# Nanobody mutations against a stress-response A/B barrel protein

The binder covers a patch of helices, strands and loops on a stress-response A/B barrel domain-containing protein from Nyssaceae. This surface mixes aliphatic and aromatic side chains with charged ones. All structures and binding outcomes here are computed, and none is measured in an assay.

Target sequence: MGKFRSITLIKLKEGDREEECVRMLEEQAKAKGLVIKSIEIEIGEDKITPEPLRHGFTHILMITFHTKEDFVAYRCDPKNAKFPSALSKSIEDLLIFNYEAVEL

Starting nanobody: EVQLVESGGGLVQPGGSLRLSCAASGYTVSDLVMGWYRQAPGKGREFVAAIRLSGSTNYADSVKGRFTISRDNSKNTVYLQMNSLRAEDTAVYYCAAFKFTLIWLTYWGQGTQVTVSS

The predicted pose of the binder on its target:
Amino acid sequence: MGKFRSITLIKLKEGDREEECVRMLEEQAKAKGLVIKSIEIEIGEDKITPEPLRHGFTHILMITFHTKEDFVAYRCDPKNAKFPSALSKSIEDLLIFNYEAVEL
Amino acid sequence: EVQLVESGGGLVQPGGSLRLSCAASGYTVSDLVMGWYRQAPGKGREFVAAIRLSGSTNYADSVKGRFTISRDNSKNTVYLQMNSLRAEDTAVYYCAAFKFTLIWLTYWGQGTQVTVSS
């Protein structure tokens, strides 16, 4: 059975690419991952791809759920609506993509 | 909690114009991806326009060149300027907000009716 994955590409605002913004993202991911222990959460920075090929996006957040139903339950839980305003203000753009994985 | 209230709908003749407003409360609109959707009778809700965090805009092909989405941060309000209206634009128009929370949450307004009829 394929897992359900949610990918978010993040474009941090210029001057806001400091370690503090990354640390805040990590803190949010860890706190929310601890609420649902069957979730895997990964954050990465793309330091390799030329900017035009990544369209200015700098970071990736990948969340893996065991099932689509787990994703829906997580998304609909009002306790997961909390997100720091300071972190929201550091984000210039987002691209979100979700899928059920097919294992080949 | 984000709350969205649409206004500005009404009856208009083909070729006319309307400006819809979406007043937001509970969160700053510049920290949300804001959009407009519409739903004609017997049909599903379809995308019309969006304004992203960066201020960049996207439009459905059917409204490009006629509709403009804009944002006024001082009033915490998003607008949809609708020009050159056609009968097929008749629908209930909904404001949507997408809040990033490591995934996303969607908030909807209650809708405002736009009727294009001669």

Numbering is sequential along each chain, without an antibody scheme. Every mutation is in the binder, and each mutant is made from and compared with the best design so far, initially the starting nanobody.

## 1. Positions 102 and 104

This CDR3 mutant has glycine in place of Leu102 and valine in place of Trp104. The leucine packs against target Gln28, Ala29, Lys32, Leu61 and Phe83. The tryptophan touches target Phe71, Arg75, Ile96 and Asn98, and its backbone hydrogen-bonds to Arg75.

Predicted recognition of the target is far poorer. No reliable pose emerges, perhaps because both mutations remove nonpolar bulk.

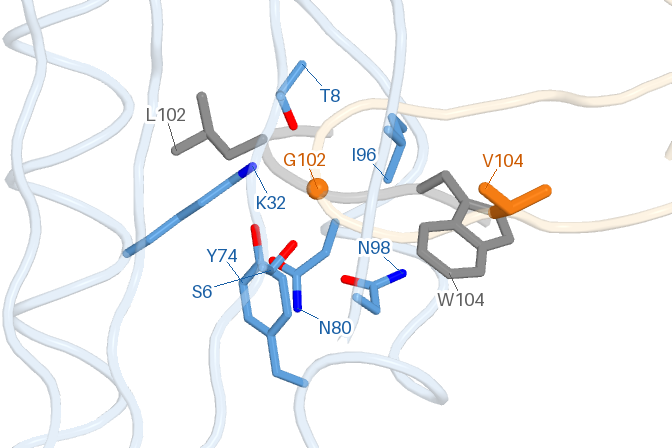
Gly102 and Val104 near target Lys32, Tyr74 and Ile96, with old side chains gray, new ones orange and target residues blue. Each close-up shows one of several predicted models, with close polar atoms joined by dashes; the text follows the consensus of the predictions, so the two can differ.

## 2. Position 102

Arginine in place of Leu102 changes only the side chain lying against target Ala29, Leu61 and Phe83.

The computed binding verdict is strongly unfavorable. The model cannot place the binder with confidence, probably because this largely nonpolar pocket accommodates a long, charged side chain poorly.

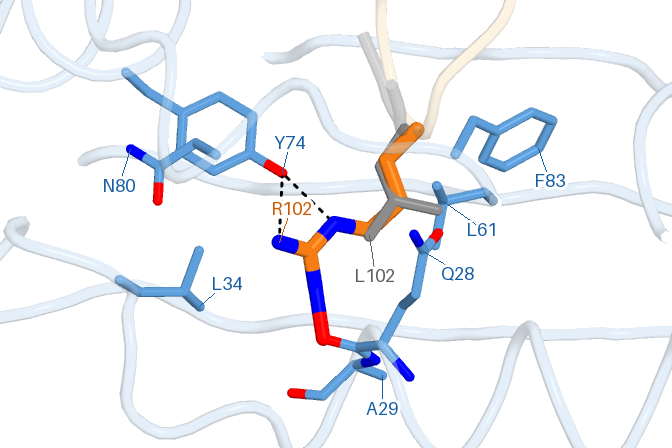
Arginine at 102 with target Ala29, Leu61 and Phe83.

## 3. Positions 103 and 105

Proline goes in place of both Ile103, which touches target Phe71, Tyr74 and Arg75, and Leu105, which touches target Ala81.

The pair is flagged for a large predicted affinity loss. The pose is uncertain. Proline restricts the backbone and lacks an amide hydrogen, so either mutation could distort CDR3.

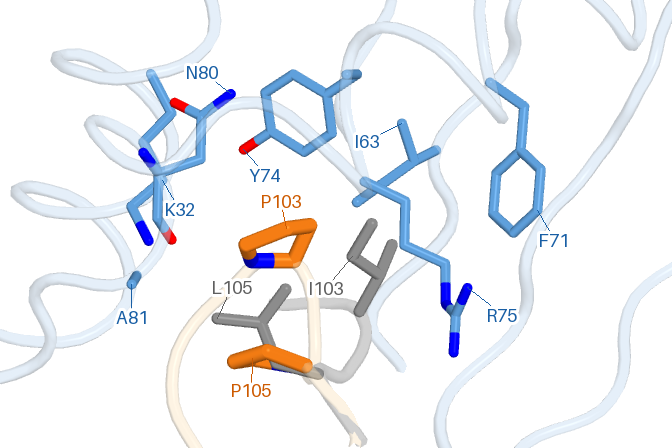
Pro103 and Pro105, laid onto the earlier pose, near target Phe71, Tyr74 and Ala81.

## 4. Positions 54 and 101

The mutations are tyrosine in place of Ser54 and methionine in place of Thr101. The CDR2 serine forms a backbone-to-backbone hydrogen bond with target Glu92, while the threonine rests on target Ala81 and Phe83.

For modelled binding, the pair is highly detrimental. No dependable pose results, and either larger side chain might crowd its site.

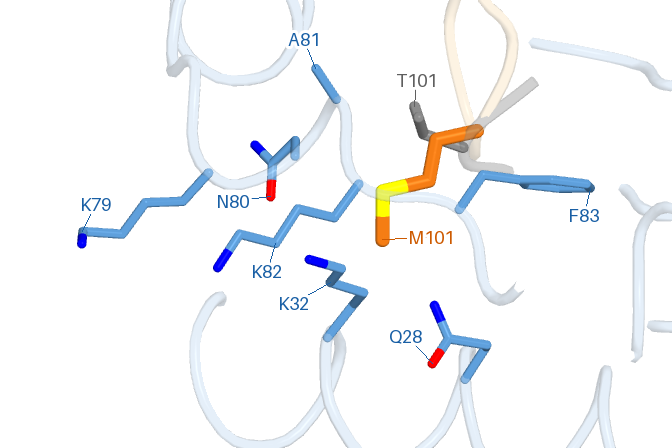
Methionine at 101 with target Asn80, Ala81 and Phe83.

## 5. Positions 27 and 102

Phenylalanine in place of CDR1's Tyr27, which hydrogen-bonds to target Ser88, accompanies valine in place of Leu102, the occupant of the target's Leu61 and Phe83 pocket.

In this variant, predicted recognition is poorer. Phe27, lacking the hydroxyl, makes no stable contact. Val102 keeps target Gln28, Ala29 and Leu61 but loses Lys32 and Phe83. Binder Leu53 and Phe100 also lose some packing. Both the missing hydroxyl and the shorter reach could contribute.

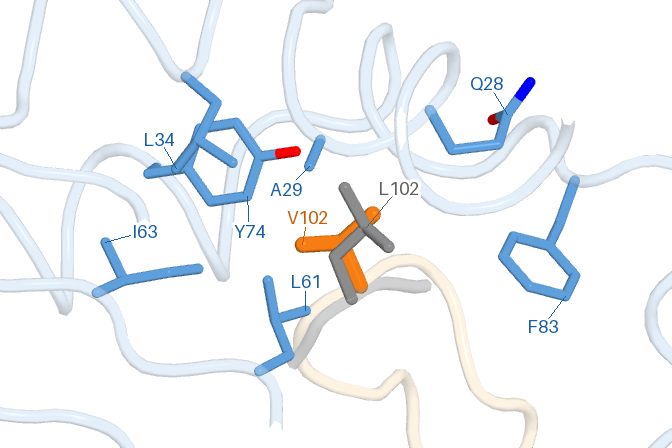
Valine at 102 with target Gln28, Ala29, Leu61 and Phe83.

## 6. Positions 103 and 104

This mutant has leucine in place of Ile103 and aspartate in place of Trp104. Both old residues touch target Phe71 and Arg75.

The predicted verdict on binding is strongly unfavorable. There is no trustworthy pose. A carboxylate beside target Ile96 may be costly, though the leucine cannot be excluded as a cause.

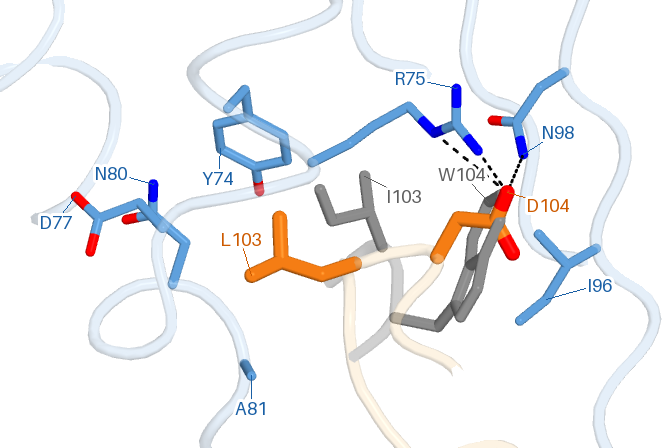
Leu103 and Asp104 with target Tyr74, Arg75 and Ile96.

## 7. Positions 31 and 52

The mutations are tyrosine in place of Asp31 and serine in place of Arg52. The aspartate touches target Ser88 and forms a salt bridge with target Lys89; the arginine forms one with target Asp93.

The flag here is a predicted affinity gain, and this becomes the best design so far. Tyr31 packs against Ser88 and Lys89, while Ser52 only grazes Asp93. Binder Ser54 gains a hydrogen bond to Asp93, Thr101 gains a backbone bond to target Tyr74, and Leu102 reaches target Leu34, although Phe100 loses target Leu61. Exposed salt bridges often contribute little, so ring packing and new hydrogen bonds may outweigh them.

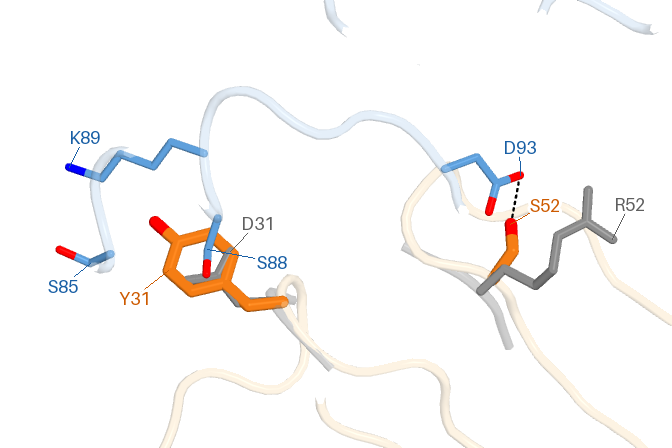
Tyr31 and Ser52 with target Ser88, Lys89 and Asp93.

## 8. Positions 103 and 104

Valine goes in place of Ile103, which lies against target Phe71, Tyr74 and Arg75. Tyrosine goes in place of Trp104, which spans target Phe71, Arg75, Ile96 and Asn98.

For predicted binding, the pair is beneficial and is carried forward. Val103 keeps isoleucine's partners and adds target Phe65. Tyr104 retains Ile96 and Arg75, including the backbone bond, and binder Phe100 regains target Leu61. Slightly smaller residues of similar character may let the loop seat more closely.

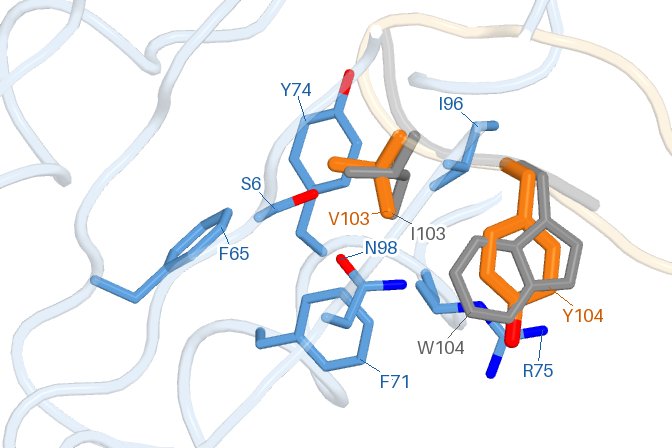
Val103 and Tyr104 with target Phe65, Phe71, Arg75 and Ile96.

## 9. Positions 27 and 54

This mutant has histidine in place of Tyr27 and threonine in place of Ser54. The tyrosine now hydrogen-bonds to target Ser88 and the Phe83 backbone, and the serine to target Glu92 and Asp93.

Computed recognition of the target is poorer. His27 has no lasting contact, and Thr54 touches Glu92 and Asp93 without hydrogen bonding. Binder Thr101 gains target Phe83, while Leu102 loses target Leu34. The missing hydrogen bonds plausibly explain the decline.

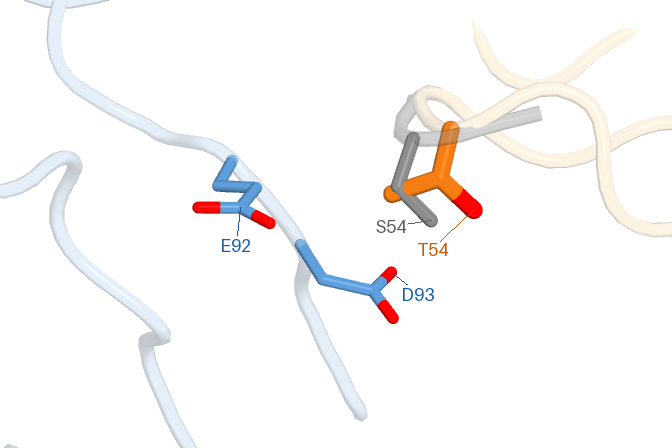
Threonine at 54 with target Glu92 and Asp93.

## 10. Positions 31 and 102

Glutamine in place of Tyr31, which covers target Ser85, Ser88 and Lys89, joins arginine in place of Leu102, whose target partners include Leu34, Leu61 and Phe83.

The modelled binding verdict is strongly unfavorable. The pose is unreliable, as with Arg102 alone, so the glutamine's effect cannot be read.

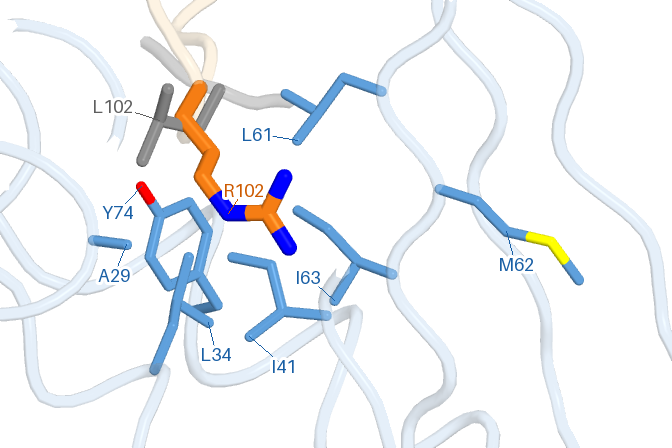
Arginine at 102, laid onto the earlier pose, near target Ala29, Leu34 and Leu61.

## 11. Position 105

Tyrosine goes in place of Leu105, which now touches target Arg75 and Ala81.

This mutation is flagged for a predicted affinity gain and joins the best design so far. Tyr105 lies across target Cys76, Asp77, Pro78 and Ala81, and binder Phe100 reaches target Leu25. The ring's broader coverage probably outweighs the loss of binder Tyr104's backbone bond to Arg75 and Ser54's packing against target Glu92.

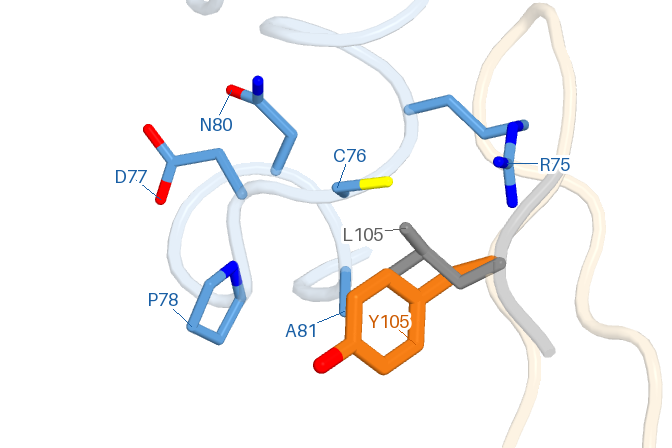
Tyrosine at 105 with target Cys76, Asp77, Pro78 and Ala81.

## 12. Positions 100 and 105

The mutations are isoleucine in place of Phe100 and leucine in place of Tyr105. The phenylalanine sits among target Thr8, Leu25, Leu61, Phe83, Ile91 and Leu94; the tyrosine covers the stretch around target Pro78.

For expected binding, the pair is highly detrimental. Ile100 holds only Phe83 and Leu94, Leu105 returns to target Arg75 and Ala81, and CDR2 loses contacts with target Asp93 and Leu94. Undoing Tyr105 likely explains part of the drop, and an underfilled pocket at 100 may add to it.

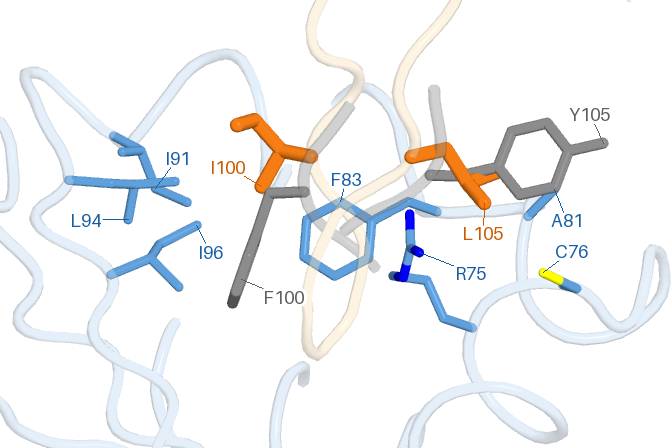
Ile100 and Leu105 with target Arg75, Ala81, Phe83 and Leu94.

## 13. Position 100

Leucine in place of Phe100 alters only the occupant of the target pocket lined by Leu25, Leu61, Ile91 and their neighbors.

In this variant, modelled recognition is poorer. Like isoleucine, leucine reaches only target Phe83 and Leu94, although binder Leu102 picks up target Lys32. The pocket seems to need the ring's size and shape as well as its hydrophobicity.

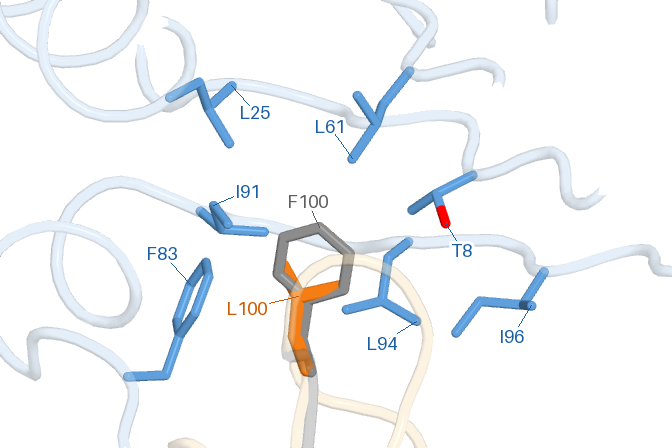
Leucine at 100 with target Leu25, Leu61, Phe83 and Leu94.

## 14. Positions 104 and 105

Serine goes in place of Tyr104, which packs against target Arg75 and Ile96, and phenylalanine in place of Tyr105, which covers target Cys76 to Pro78 and Ala81.

The computed verdict on binding is strongly unfavorable. Ser104 makes a backbone bond to Arg75 but loses the packing. Phe105 trades target Asp77 for Arg75, and binder Thr101 and Leu102 gain contacts. Losing the ring at 104 is a plausible cause, but the missing hydroxyl at 105 may also matter.

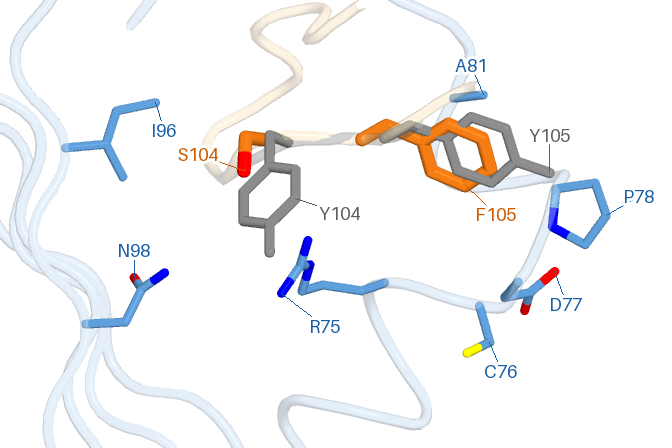
Ser104 and Phe105 with target Arg75, Pro78 and Ile96.

## 15. Positions 53 and 101

This mutant has arginine in place of Leu53, which rests on target Glu92, Asp93 and Leu94, and lysine in place of Thr101. The threonine touches target Asn80 and Ala81 and bonds through its backbone to target Tyr74.

The flag is a large predicted affinity loss. No confident placement emerges despite the acidic residues near position 53. Either long, charged side chain may fit poorly.

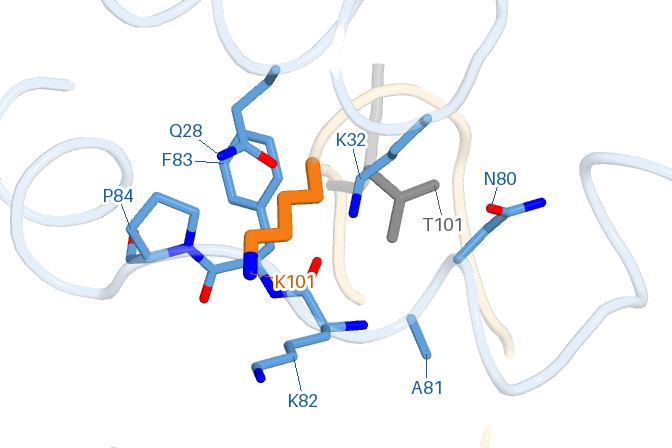
Lysine at 101, laid onto the earlier pose, near target Lys32, Asn80 and Ala81.

## 16. Positions 99 and 101

Leucine goes in place of Lys99, which hydrogen-bonds to the target's Ala81 backbone and touches its Phe83. Valine goes in place of Thr101, beside target Asn80 and Ala81.

For predicted binding, the pair is detrimental. Val101 preserves threonine's contacts, whereas Leu99 merely touches Ala81, and binder Leu102 loses Phe83. The lost lysine hydrogen bond is a likely contributor, though neither mutation is isolated.

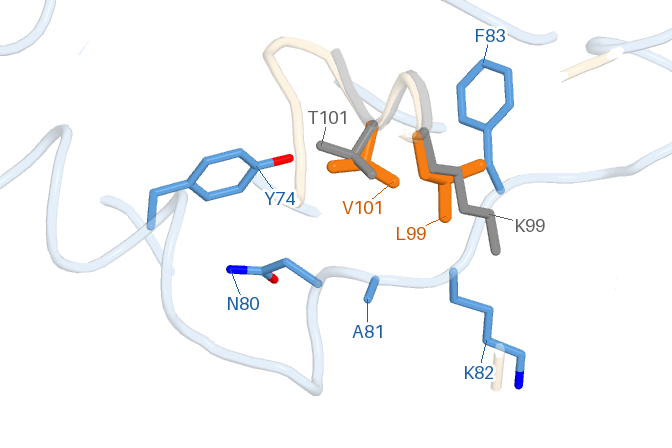
Leu99 and Val101 with target Asn80, Ala81 and Phe83.

## The resulting design

The overall best is mutant 11, carrying Tyr31, Ser52, Val103, Tyr104 and Tyr105. Its predicted binding is far better than the start's, and its interface is modelled with confidence.

Final sequence: EVQLVESGGGLVQPGGSLRLSCAASGYTVSYLVMGWYRQAPGKGREFVAAISLSGSTNYADSVKGRFTISRDNSKNTVYLQMNSLRAEDTAVYYCAAFKFTLVYYTYWGQGTQVTVSS

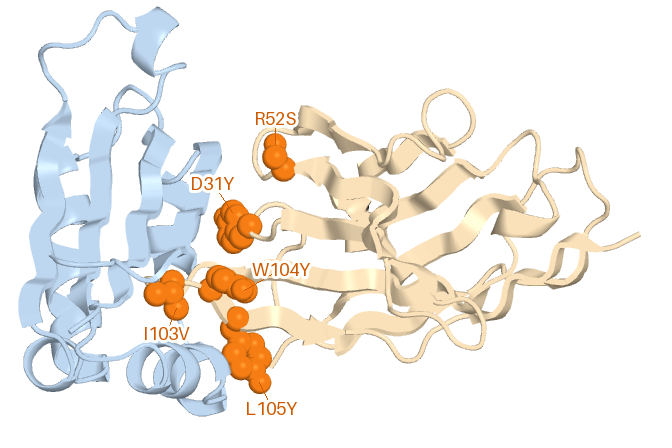
The final complex, with the target pale blue, the binder pale orange and side chains that differ from the start as orange spheres.

## What this target wants

The predictions favor a CDR3 that fills the target's nonpolar surface. Single mutations support phenylalanine at binder position 100, among target Leu25, Leu61 and Phe83; leucine over arginine at 102; and tyrosine at 105, over target Pro78.

Paired mutations more tentatively favor compact valine at 103, an aromatic ring at 104, and tyrosine at 31 together with serine at 52. The starting salt bridges appear dispensable. Binder Tyr27, Ser54, Lys99 and Thr101 supply hydrogen bonds worth preserving, while Leu53 packs against target Leu94.

The predictions argue against arginine at 102 and smaller aliphatic residues at 100. With less certainty, they also disfavor shrinking 102, removing the ring at 104, long side chains at 101, and prolines at 103 and 105.